A nanobody against the transcriptional regulator DevR

The nanobody covered a mostly helical patch of DevR (DosR) from Atribacteria, where aromatic and aliphatic side chains lay among a few polar and charged ones. All structures and binding outcomes described here came from computation, and none was measured.

Target sequence: MVSTTNKTIKVFLVDDNRFFLEGLAYIIATNQQLQVVGTANNGKEALKKIGEANPNVVVTDLVLPDINGIRLAKEILNKKNDVRVIVLSIYKDPEFIKAAKKVGVFAYLYKDESVDQLNRTIIEAYRSLSIQPTKKV

Starting nanobody: QVQLQESGGGLVQAGGSLRLSCAASGTFSIILVMGWYRQAPGKEREFVATILIDGSTNYADSVKGRFTISRDNAKNTVYLQMNSLKPEDTAVYYCAVVLLSDLATNYWGQGTQVTVSS

Co-folded model of the target and the binder:
Amino acid sequence: MVSTTNKTIKVFLVDDNRFFLEGLAYIIATNQQLQVVGTANNGKEALKKIGEANPNVVVTDLVLPDINGIRLAKEILNKKNDVRVIVLSIYKDPEFIKAAKKVGVFAYLYKDESVDQLNRTIIEAYRSLSIQPTKKV
Amino acid sequence: QVQLQESGGGLVQAGGSLRLSCAASGTFSIILVMGWYRQAPGKEREFVATILIDGSTNYADSVKGRFTISRDNAKNTVYLQMNSLKPEDTAVYYCAVVLLSDLATNYWGQGTQVTVSS
């Protein structure tokens, strides 16, 4: 093991609650491995900004004003193969978790869990990028 | 519980200025985010500005360069200096905060009316 430089994991956050989003971005940025490279308040804005920001991990709310977060995840994953998506939601209904898994969402987490849990999951999602997932057509 | 007390609204001519204040009181931890939304009649509540505990700020495009948000962490008070006011700024202005201990819960003030006459 030769490198002493930590690699910055690029994180993009999507949520229509501006105050939650900015508070979350602040806390995530205190982690030395994580960098918030952008935020968006709706799905259309997210898709545009993600194309420019090239994040490793996208964290999205389930409910957005224009598109749901699972559909957003599907659109992101269809366009990019070097990104992971995490859904972060207040909704705990098992049917949402099943739908997220079908689309290829890496994890479904809850907003009432600690930010430390989210940070660990982001790091896991990033590390899974170096393990080439089998993509089927 | 967080209670928010807003003040400083009123009637002002276009081109004028107002300064809104919002003081937080009650039993709470660190207030991480403070800010302002506004709601005009018949419209959805819209973002105006936020300020984080470290002083970093964000503004809606419609108010950039005209509005300045600031906070006094010792007093748990947020301010909105509104300059070059336009009739389009007419709305009820709501203070909001988010606590470090519970990011998912927004606490809202009762709102203060700002009316900008032409």

Residues are numbered sequentially along each chain, not by an antibody scheme. At the start, the binder's Val33, Tyr37, Thr50, Ala96 and Val98 surrounded target Phe19, while framework Phe47 met target Arg18. Binder Leu32 and Leu103 lay along the helix carrying Gly23 and Ile27, and CDR2 covered the target's Glu22 and Tyr26. Each step made replacements in the binder and was compared with the parent sequence, the best design up to then.

Step 1 was Ala96Asn, at a CDR3 alanine that rested against target Phe19. The sequence containing it was predicted to bind more loosely and was set aside. Asn96 still touched Phe19, and binder Phe47 and Ala104 picked up target Phe19 and Lys111 respectively, but the hydrogen bond from binder Asn106 to target Asn17 disappeared. A larger, polar amide probably fitted poorly beside the aromatic ring.

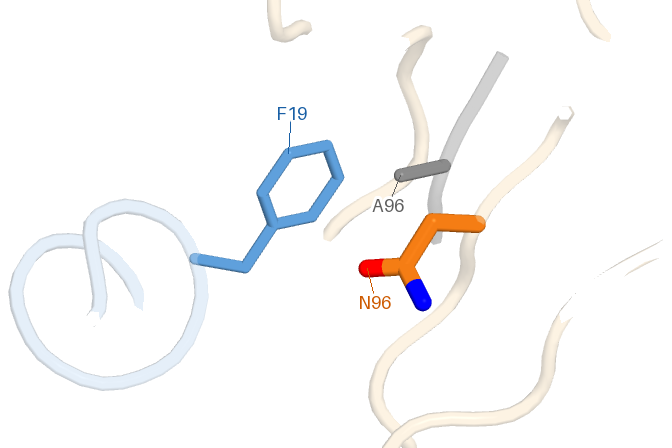
Ala96Asn beside target Phe19, with the old side chain gray, the new one orange and the target blue. Each close-up shows one of several predicted models, with close polar atoms joined by dashes; the text goes by what most predictions agree on, which may be fewer bonds.

Step 2 combined Thr50Asp, Asn58Asp and Ala104Gly. Thr50 and Asn58 in CDR2 both hydrogen-bonded to target Glu22, Thr50 also touched Phe19, and Ala104 in CDR3 grazed Phe20 and Lys111. In predicted binding, the parent sequence held a large advantage. The variant could not be placed reliably on the target. New carboxylates beside Glu22 may have repelled it, although no replacement was tested separately.

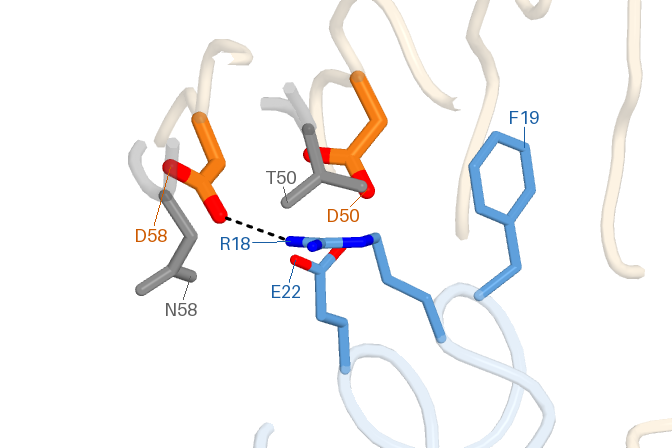
Thr50Asp and Asn58Asp with target Arg18, Phe19 and Glu22.

Step 3 brought Gly35Met, Leu100Ile and Leu103Pro. Gly35 in CDR1 barely reached target Phe19; in CDR3, Leu100 touched Ile27, and Leu103 spanned Phe20, Gly23, Leu24 and Ile27. There was reason to expect much weaker binding, and no dependable binding geometry emerged. Proline could have removed hydrophobic contact and bent the loop, or methionine could have crowded Phe19.

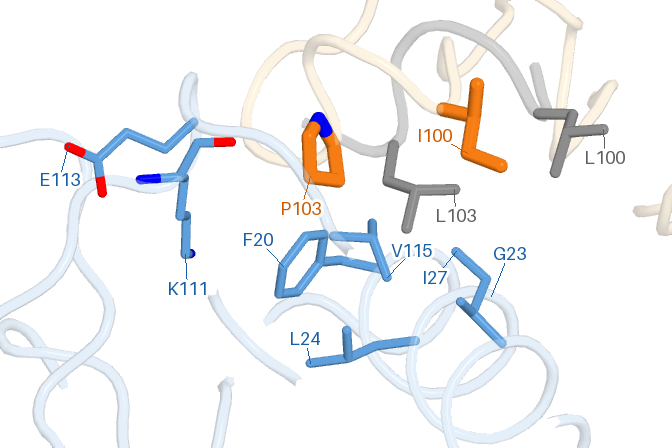
Leu103Pro and Leu100Ile near target Phe20, Gly23, Leu24 and Ile27.

Step 4 introduced Asn58Ser, Val98Leu and Asn106Glu. Asn58 had hydrogen-bonded to target Glu22, while in CDR3 Val98 had touched Phe19 and Asn106 had hydrogen-bonded to Asn17. On assessment, this binder was predicted to outperform the parent sequence, and it took over that role. Ser58 hydrogen-bonded to target Arg18 instead, Leu98 reached Phe20 as well as Phe19, and Glu106 kept the bond to Asn17. Binder Phe47 gained Phe19 and Ala104 settled against Lys111 and Asp112, while Thr50 lost its hold on Glu22. Fuller coverage of the phenylalanines plausibly helped, but the gain belonged to the set as a whole.

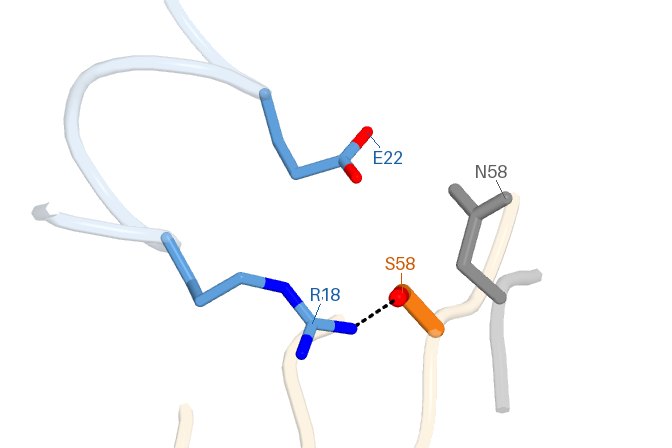
Asn58Ser with target Arg18 and Glu22.

Step 5 was Ser29Asp, at a CDR1 serine with no steady target contact. The sequence containing it was predicted to bind more tightly, so Asp29 was carried forward. The aspartate also stayed clear of the target, and the contacts did not explain the gain.

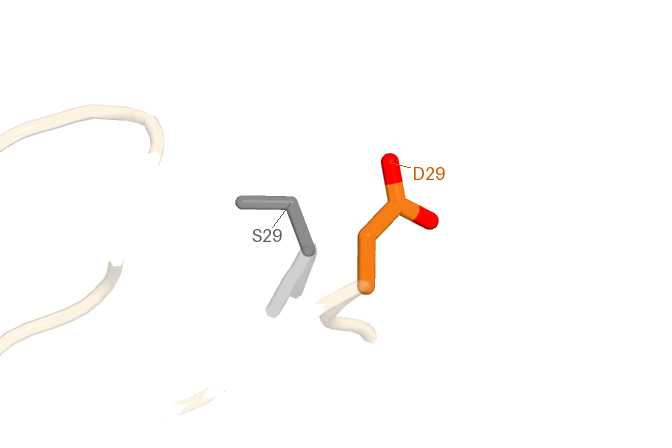
Ser29Asp, with no target residue close enough to draw.

Step 6 changed a stretch of CDR2 with Leu52Met, Ile53Met and Asp54Ile. All the original residues lay against target Tyr26, and Leu52 also touched Glu22. The binding prediction favored the parent sequence by a wide margin and left the variant's position uncertain. The new side chains were all hydrophobic, which suggested that greasiness alone was not enough around Tyr26, and that side-chain shape or loop conformation mattered too.

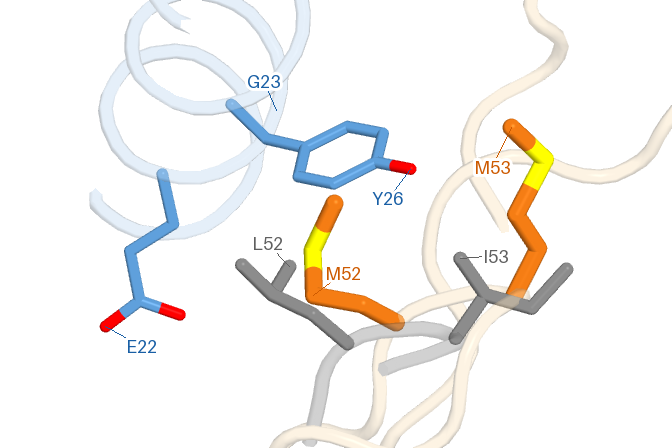
Leu52Met and Ile53Met with target Glu22, Gly23 and Tyr26.

Step 7 joined Val33Ile, Gly35Ala and Leu52Lys. In CDR1, Val33 pressed on target Phe19 and Gly35 just brushed it, while Leu52 lay against Glu22 and Tyr26. Binding was expected to become far weaker, and the complex could not be modelled with confidence. Lysine might in principle have paired with Glu22, but no net benefit appeared. Extra bulk near Phe19 and a charge in place of leucine were both possible causes.

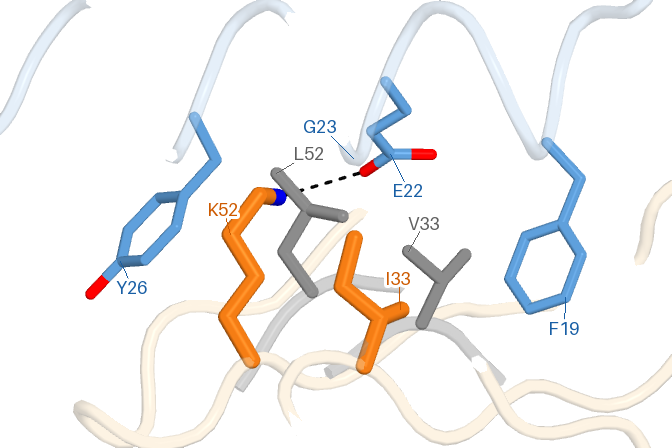
Val33Ile and Leu52Lys with target Phe19, Glu22, Gly23 and Tyr26.

Step 8 comprised Ile53Tyr, Leu100Pro and Ala104Phe. Ile53 had touched target Tyr26, Leu100 had touched Ile27, and Ala104 had sat against Lys111 and Asp112. The binder was predicted to underperform the parent sequence and was dropped. Tyr53 made no lasting contact, Pro100 only skimmed Ile27, and Phe104 kept Lys111 while exchanging Asp112 for Ile90. The new contact apparently did not make up for the reduced coverage of Tyr26 and Ile27.

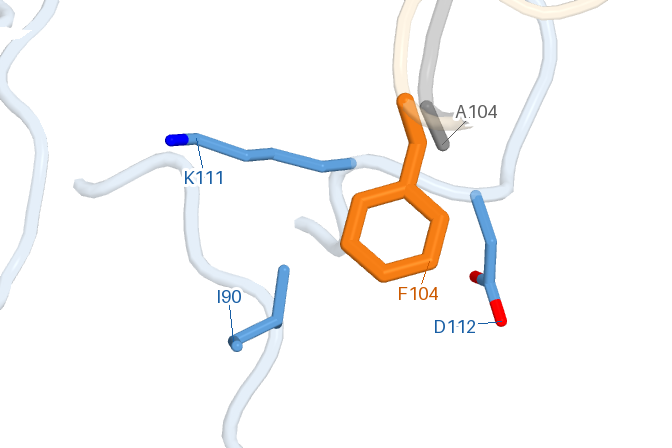
Ala104Phe with target Ile90, Lys111 and Asp112.

Step 9 was Leu32Gly alone, at the CDR1 leucine that lay across target Gly23, Tyr26 and Ile27. The sequence containing it was predicted to bind far more loosely, with no trustworthy placement. Here the loss could be assigned to one position. Because Gly23 has no side chain, it probably left a hollow on the helix that leucine filled. A glycine in the binder would leave that space empty and might also loosen CDR1.

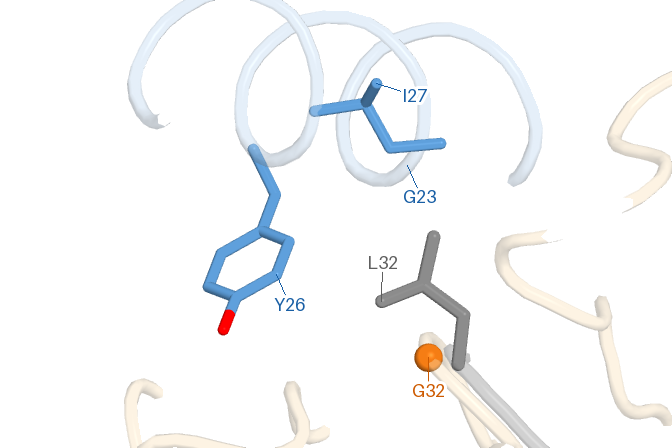
Leu32Gly with target Gly23, Tyr26 and Ile27.

Step 10 altered CDR3 with Leu100Ile, Leu103Ser and Glu106Tyr. In the parent model used here, Leu100 touched target Ile27, Leu103 covered Phe20, Leu24 and Ile27, and Glu106 leaned on Phe19. Predicted binding strongly favored the parent sequence, and the variant found no convincing position. A small, polar serine would cover that hydrophobic patch poorly, although Ile100, also present in step 3, or the bulky Tyr106 may have contributed.

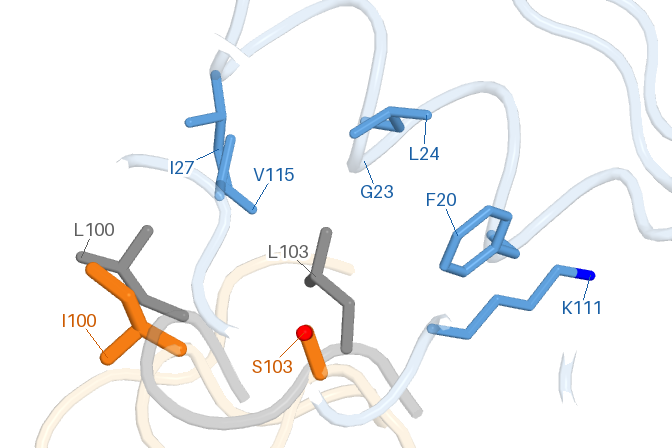
Leu103Ser and Leu100Ile laid onto the parent's pose, near target Phe20, Gly23, Leu24 and Ile27.

Step 11 was Ser101Ala, at a CDR3 serine without a consistent target contact. There was reason to expect neither stronger nor weaker binding, and the parent sequence stayed. Alanine made no consistent contact either, so the hydroxyl seemed dispensable.

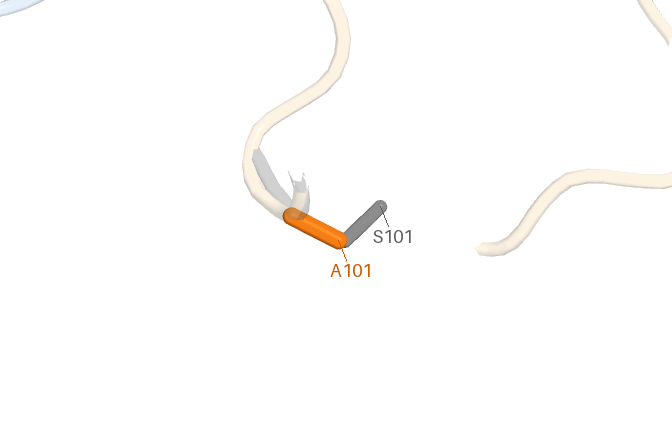
Ser101Ala, with no target residue within drawing distance.

Step 12 combined Leu32Trp, Gly35Ser and Leu98Phe. Leu32 covered target Gly23, Tyr26 and Ile27, Gly35 grazed Phe19, and Leu98 rested on that same ring. The binder was predicted to fall far short of the parent sequence, and its arrangement on the target was unresolved. Every replacement added volume, so overcrowding of closely fitted sites was a reasonable, unproven explanation.

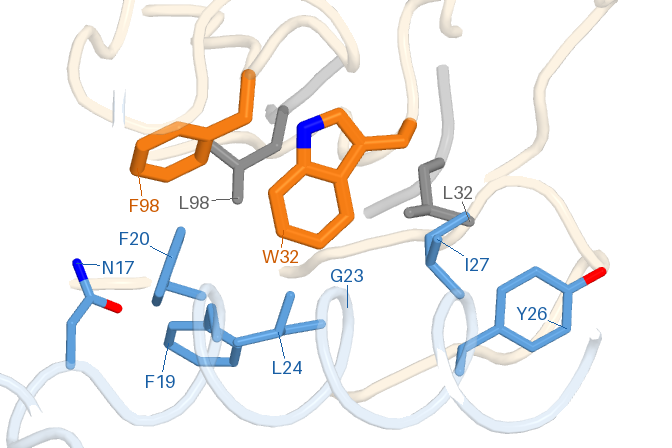
Leu32Trp and Leu98Phe near target Phe19, Phe20, Gly23, Tyr26 and Ile27.

Step 13 introduced Leu32Phe, Leu52Val and Asp54His. All the original residues touched target Tyr26, with Leu32 also meeting Gly23 and Ile27, and Leu52 meeting Glu22. The sequence containing them was predicted to bind much more loosely and lacked a reliable modelled complex. Phenylalanine may have been too broad for the space over Gly23, or valine too short to cover Tyr26; the histidine's part was unknown.

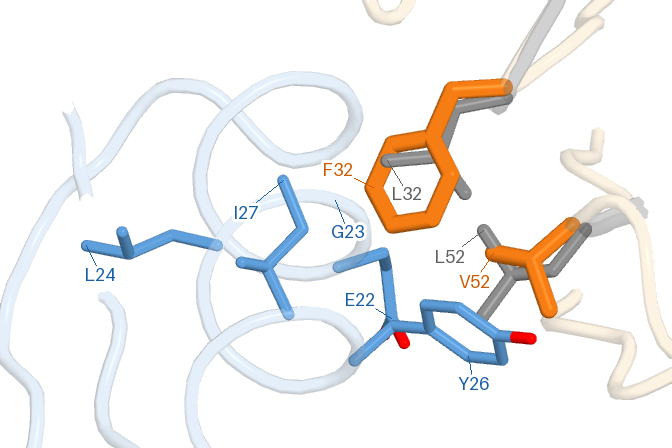
Leu32Phe and Leu52Val laid onto the parent's pose, near target Glu22, Gly23, Tyr26 and Ile27.

Step 14 made Gly35Asn, Ile53Asn and Leu103Ile. Gly35 lay at the edge of target Phe19, Ile53 against Tyr26, and Leu103 over Phe20, Leu24 and Ile27. The predicted advantage again went heavily to the parent sequence, with no confidence in where the variant sat. The asparagines brought polar groups to aromatic surfaces, and isoleucine branches closer to the backbone than leucine, so any of them could have spoiled the fit.

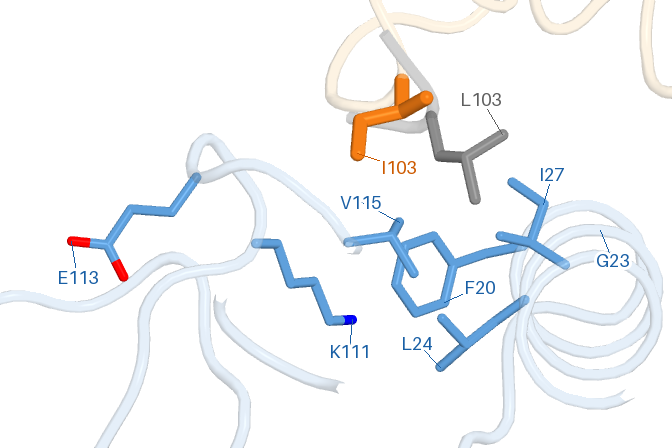
Leu103Ile laid onto the parent's pose, near target Phe20, Gly23, Leu24 and Ile27.

Step 15 was Ile30Thr, at a CDR1 residue that did not regularly touch the target. Binding was expected to stay about the same, and the replacement was not adopted at this step. Threonine likewise remained off the interface, consistent with a position that tolerated a more polar side chain.

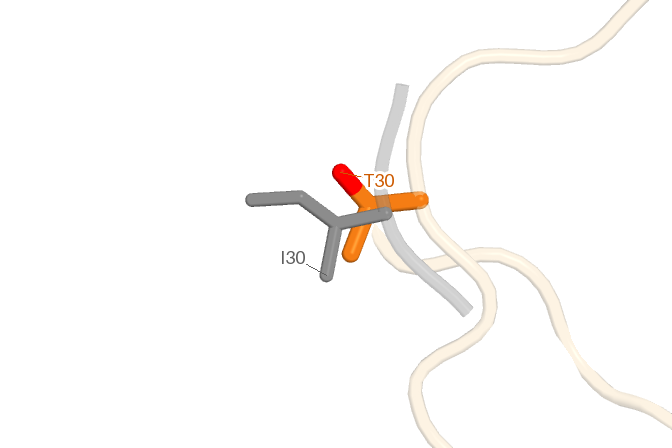
Ile30Thr, with no target residue near enough to show.

Step 16 put Ile30Thr and Ser101Ala together with Ser56Thr in CDR2. None of the original residues had a steady target contact. This binder was predicted to outperform the parent sequence, and all three replacements were kept. The new residues made no steady contacts either, leaving the gain unexplained. Since Ile30Thr and Ser101Ala had each been about neutral alone, either Ser56Thr or the combination may have been responsible.

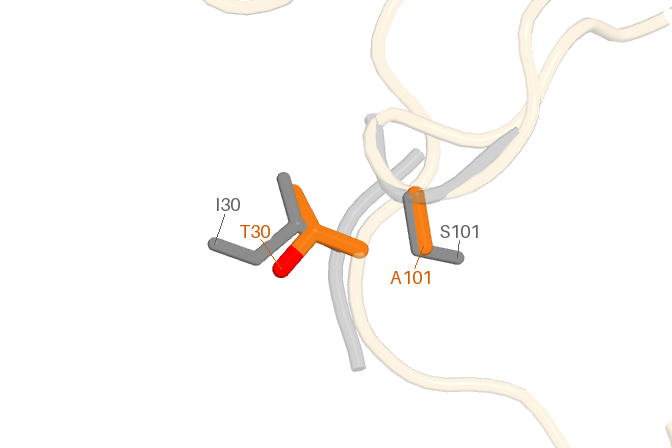
Ile30Thr and Ser101Ala, with no target residue close enough to draw.

Step 17 was Tyr59Phe, at a CDR2 tyrosine in marginal contact with target Arg18. The sequence containing it was predicted to bind with essentially unchanged tightness and was not kept. Phenylalanine brushed Arg18 in the same way, suggesting that the hydroxyl added little.

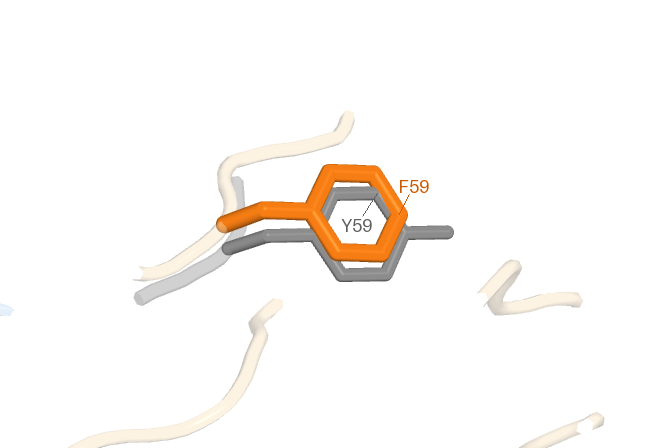
Tyr59Phe, with no target residue within drawing distance.

Step 18 combined Leu32Gly, Leu100Arg and Ala104Pro. Leu32 lay on target Gly23, Tyr26 and Ile27, Leu100 on Ile27, and Ala104 against Lys111 and Asp112. In predicted binding the parent sequence was far ahead, and the variant had no credible placement. Leu32Gly alone had produced such a loss in step 9, so little could be inferred about the arginine or proline.

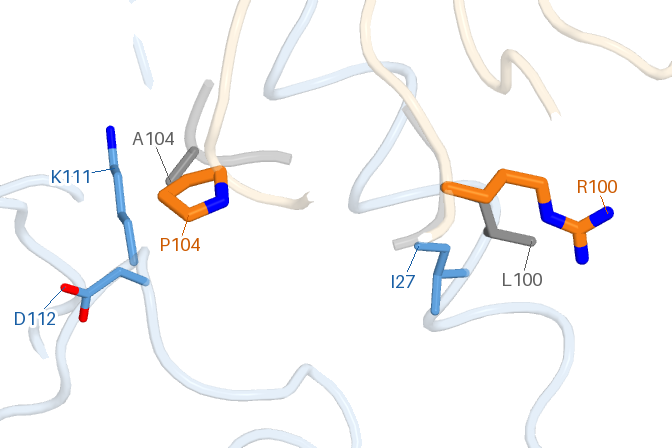
Ala104Pro and Leu100Arg laid onto the parent's pose, with target Ile27, Lys111 and Asp112.

The best design overall came from step 16 and carried Ser29Asp, Ile30Thr, Ser56Thr, Asn58Ser, Val98Leu, Ser101Ala and Asn106Glu. It was predicted to bind far better than the starting nanobody, with a confidently modelled interface.

Final sequence: QVQLQESGGGLVQAGGSLRLSCAASGTFDTILVMGWYRQAPGKEREFVATILIDGTTSYADSVKGRFTISRDNAKNTVYLQMNSLKPEDTAVYYCAVLLLADLATEYWGQGTQVTVSS

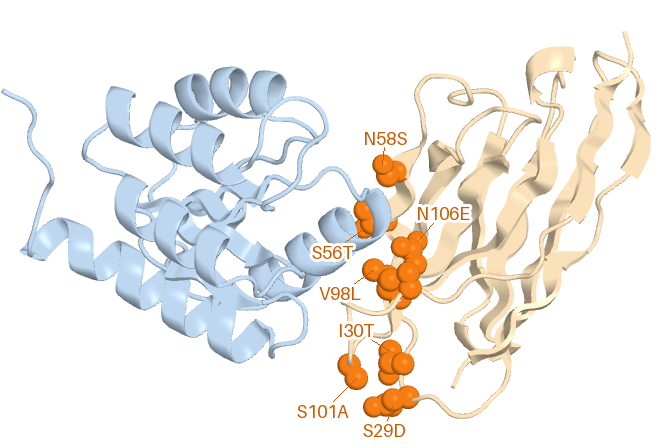
The final complex, with the target pale blue, the binder pale orange and the side chains that differ from the start as orange spheres.

For this target, the predictions favored a closely fitted, largely hydrophobic face. Target Phe19 was enclosed by binder Val33, Tyr37, Phe47, Thr50, Ala96 and Leu98, the last also reaching Phe20. Binder Leu32, Leu100 and Leu103 covered the helix around Gly23 and Ile27, and Leu52, Ile53 and Asp54 covered Tyr26. At the rim, the favored design had a small hydroxyl at 58 for target Arg18, a hydrogen-bonding side chain at 106 for Asn17, and alanine at 104 against Lys111 and Asp112. Further gains came from replacements outside the contact surface, for reasons that remained unclear.

The clearest things to avoid, according to the predictions, were removing the Leu32 side chain and putting asparagine at 96. Evidence from combined replacements also argued, less firmly, against acidic residues facing target Glu22, any side chain at binder Gly35, aromatic bulk at 32 or 98, and replacing Leu52, Ile53, Leu100 or Leu103, even with other hydrophobic residues.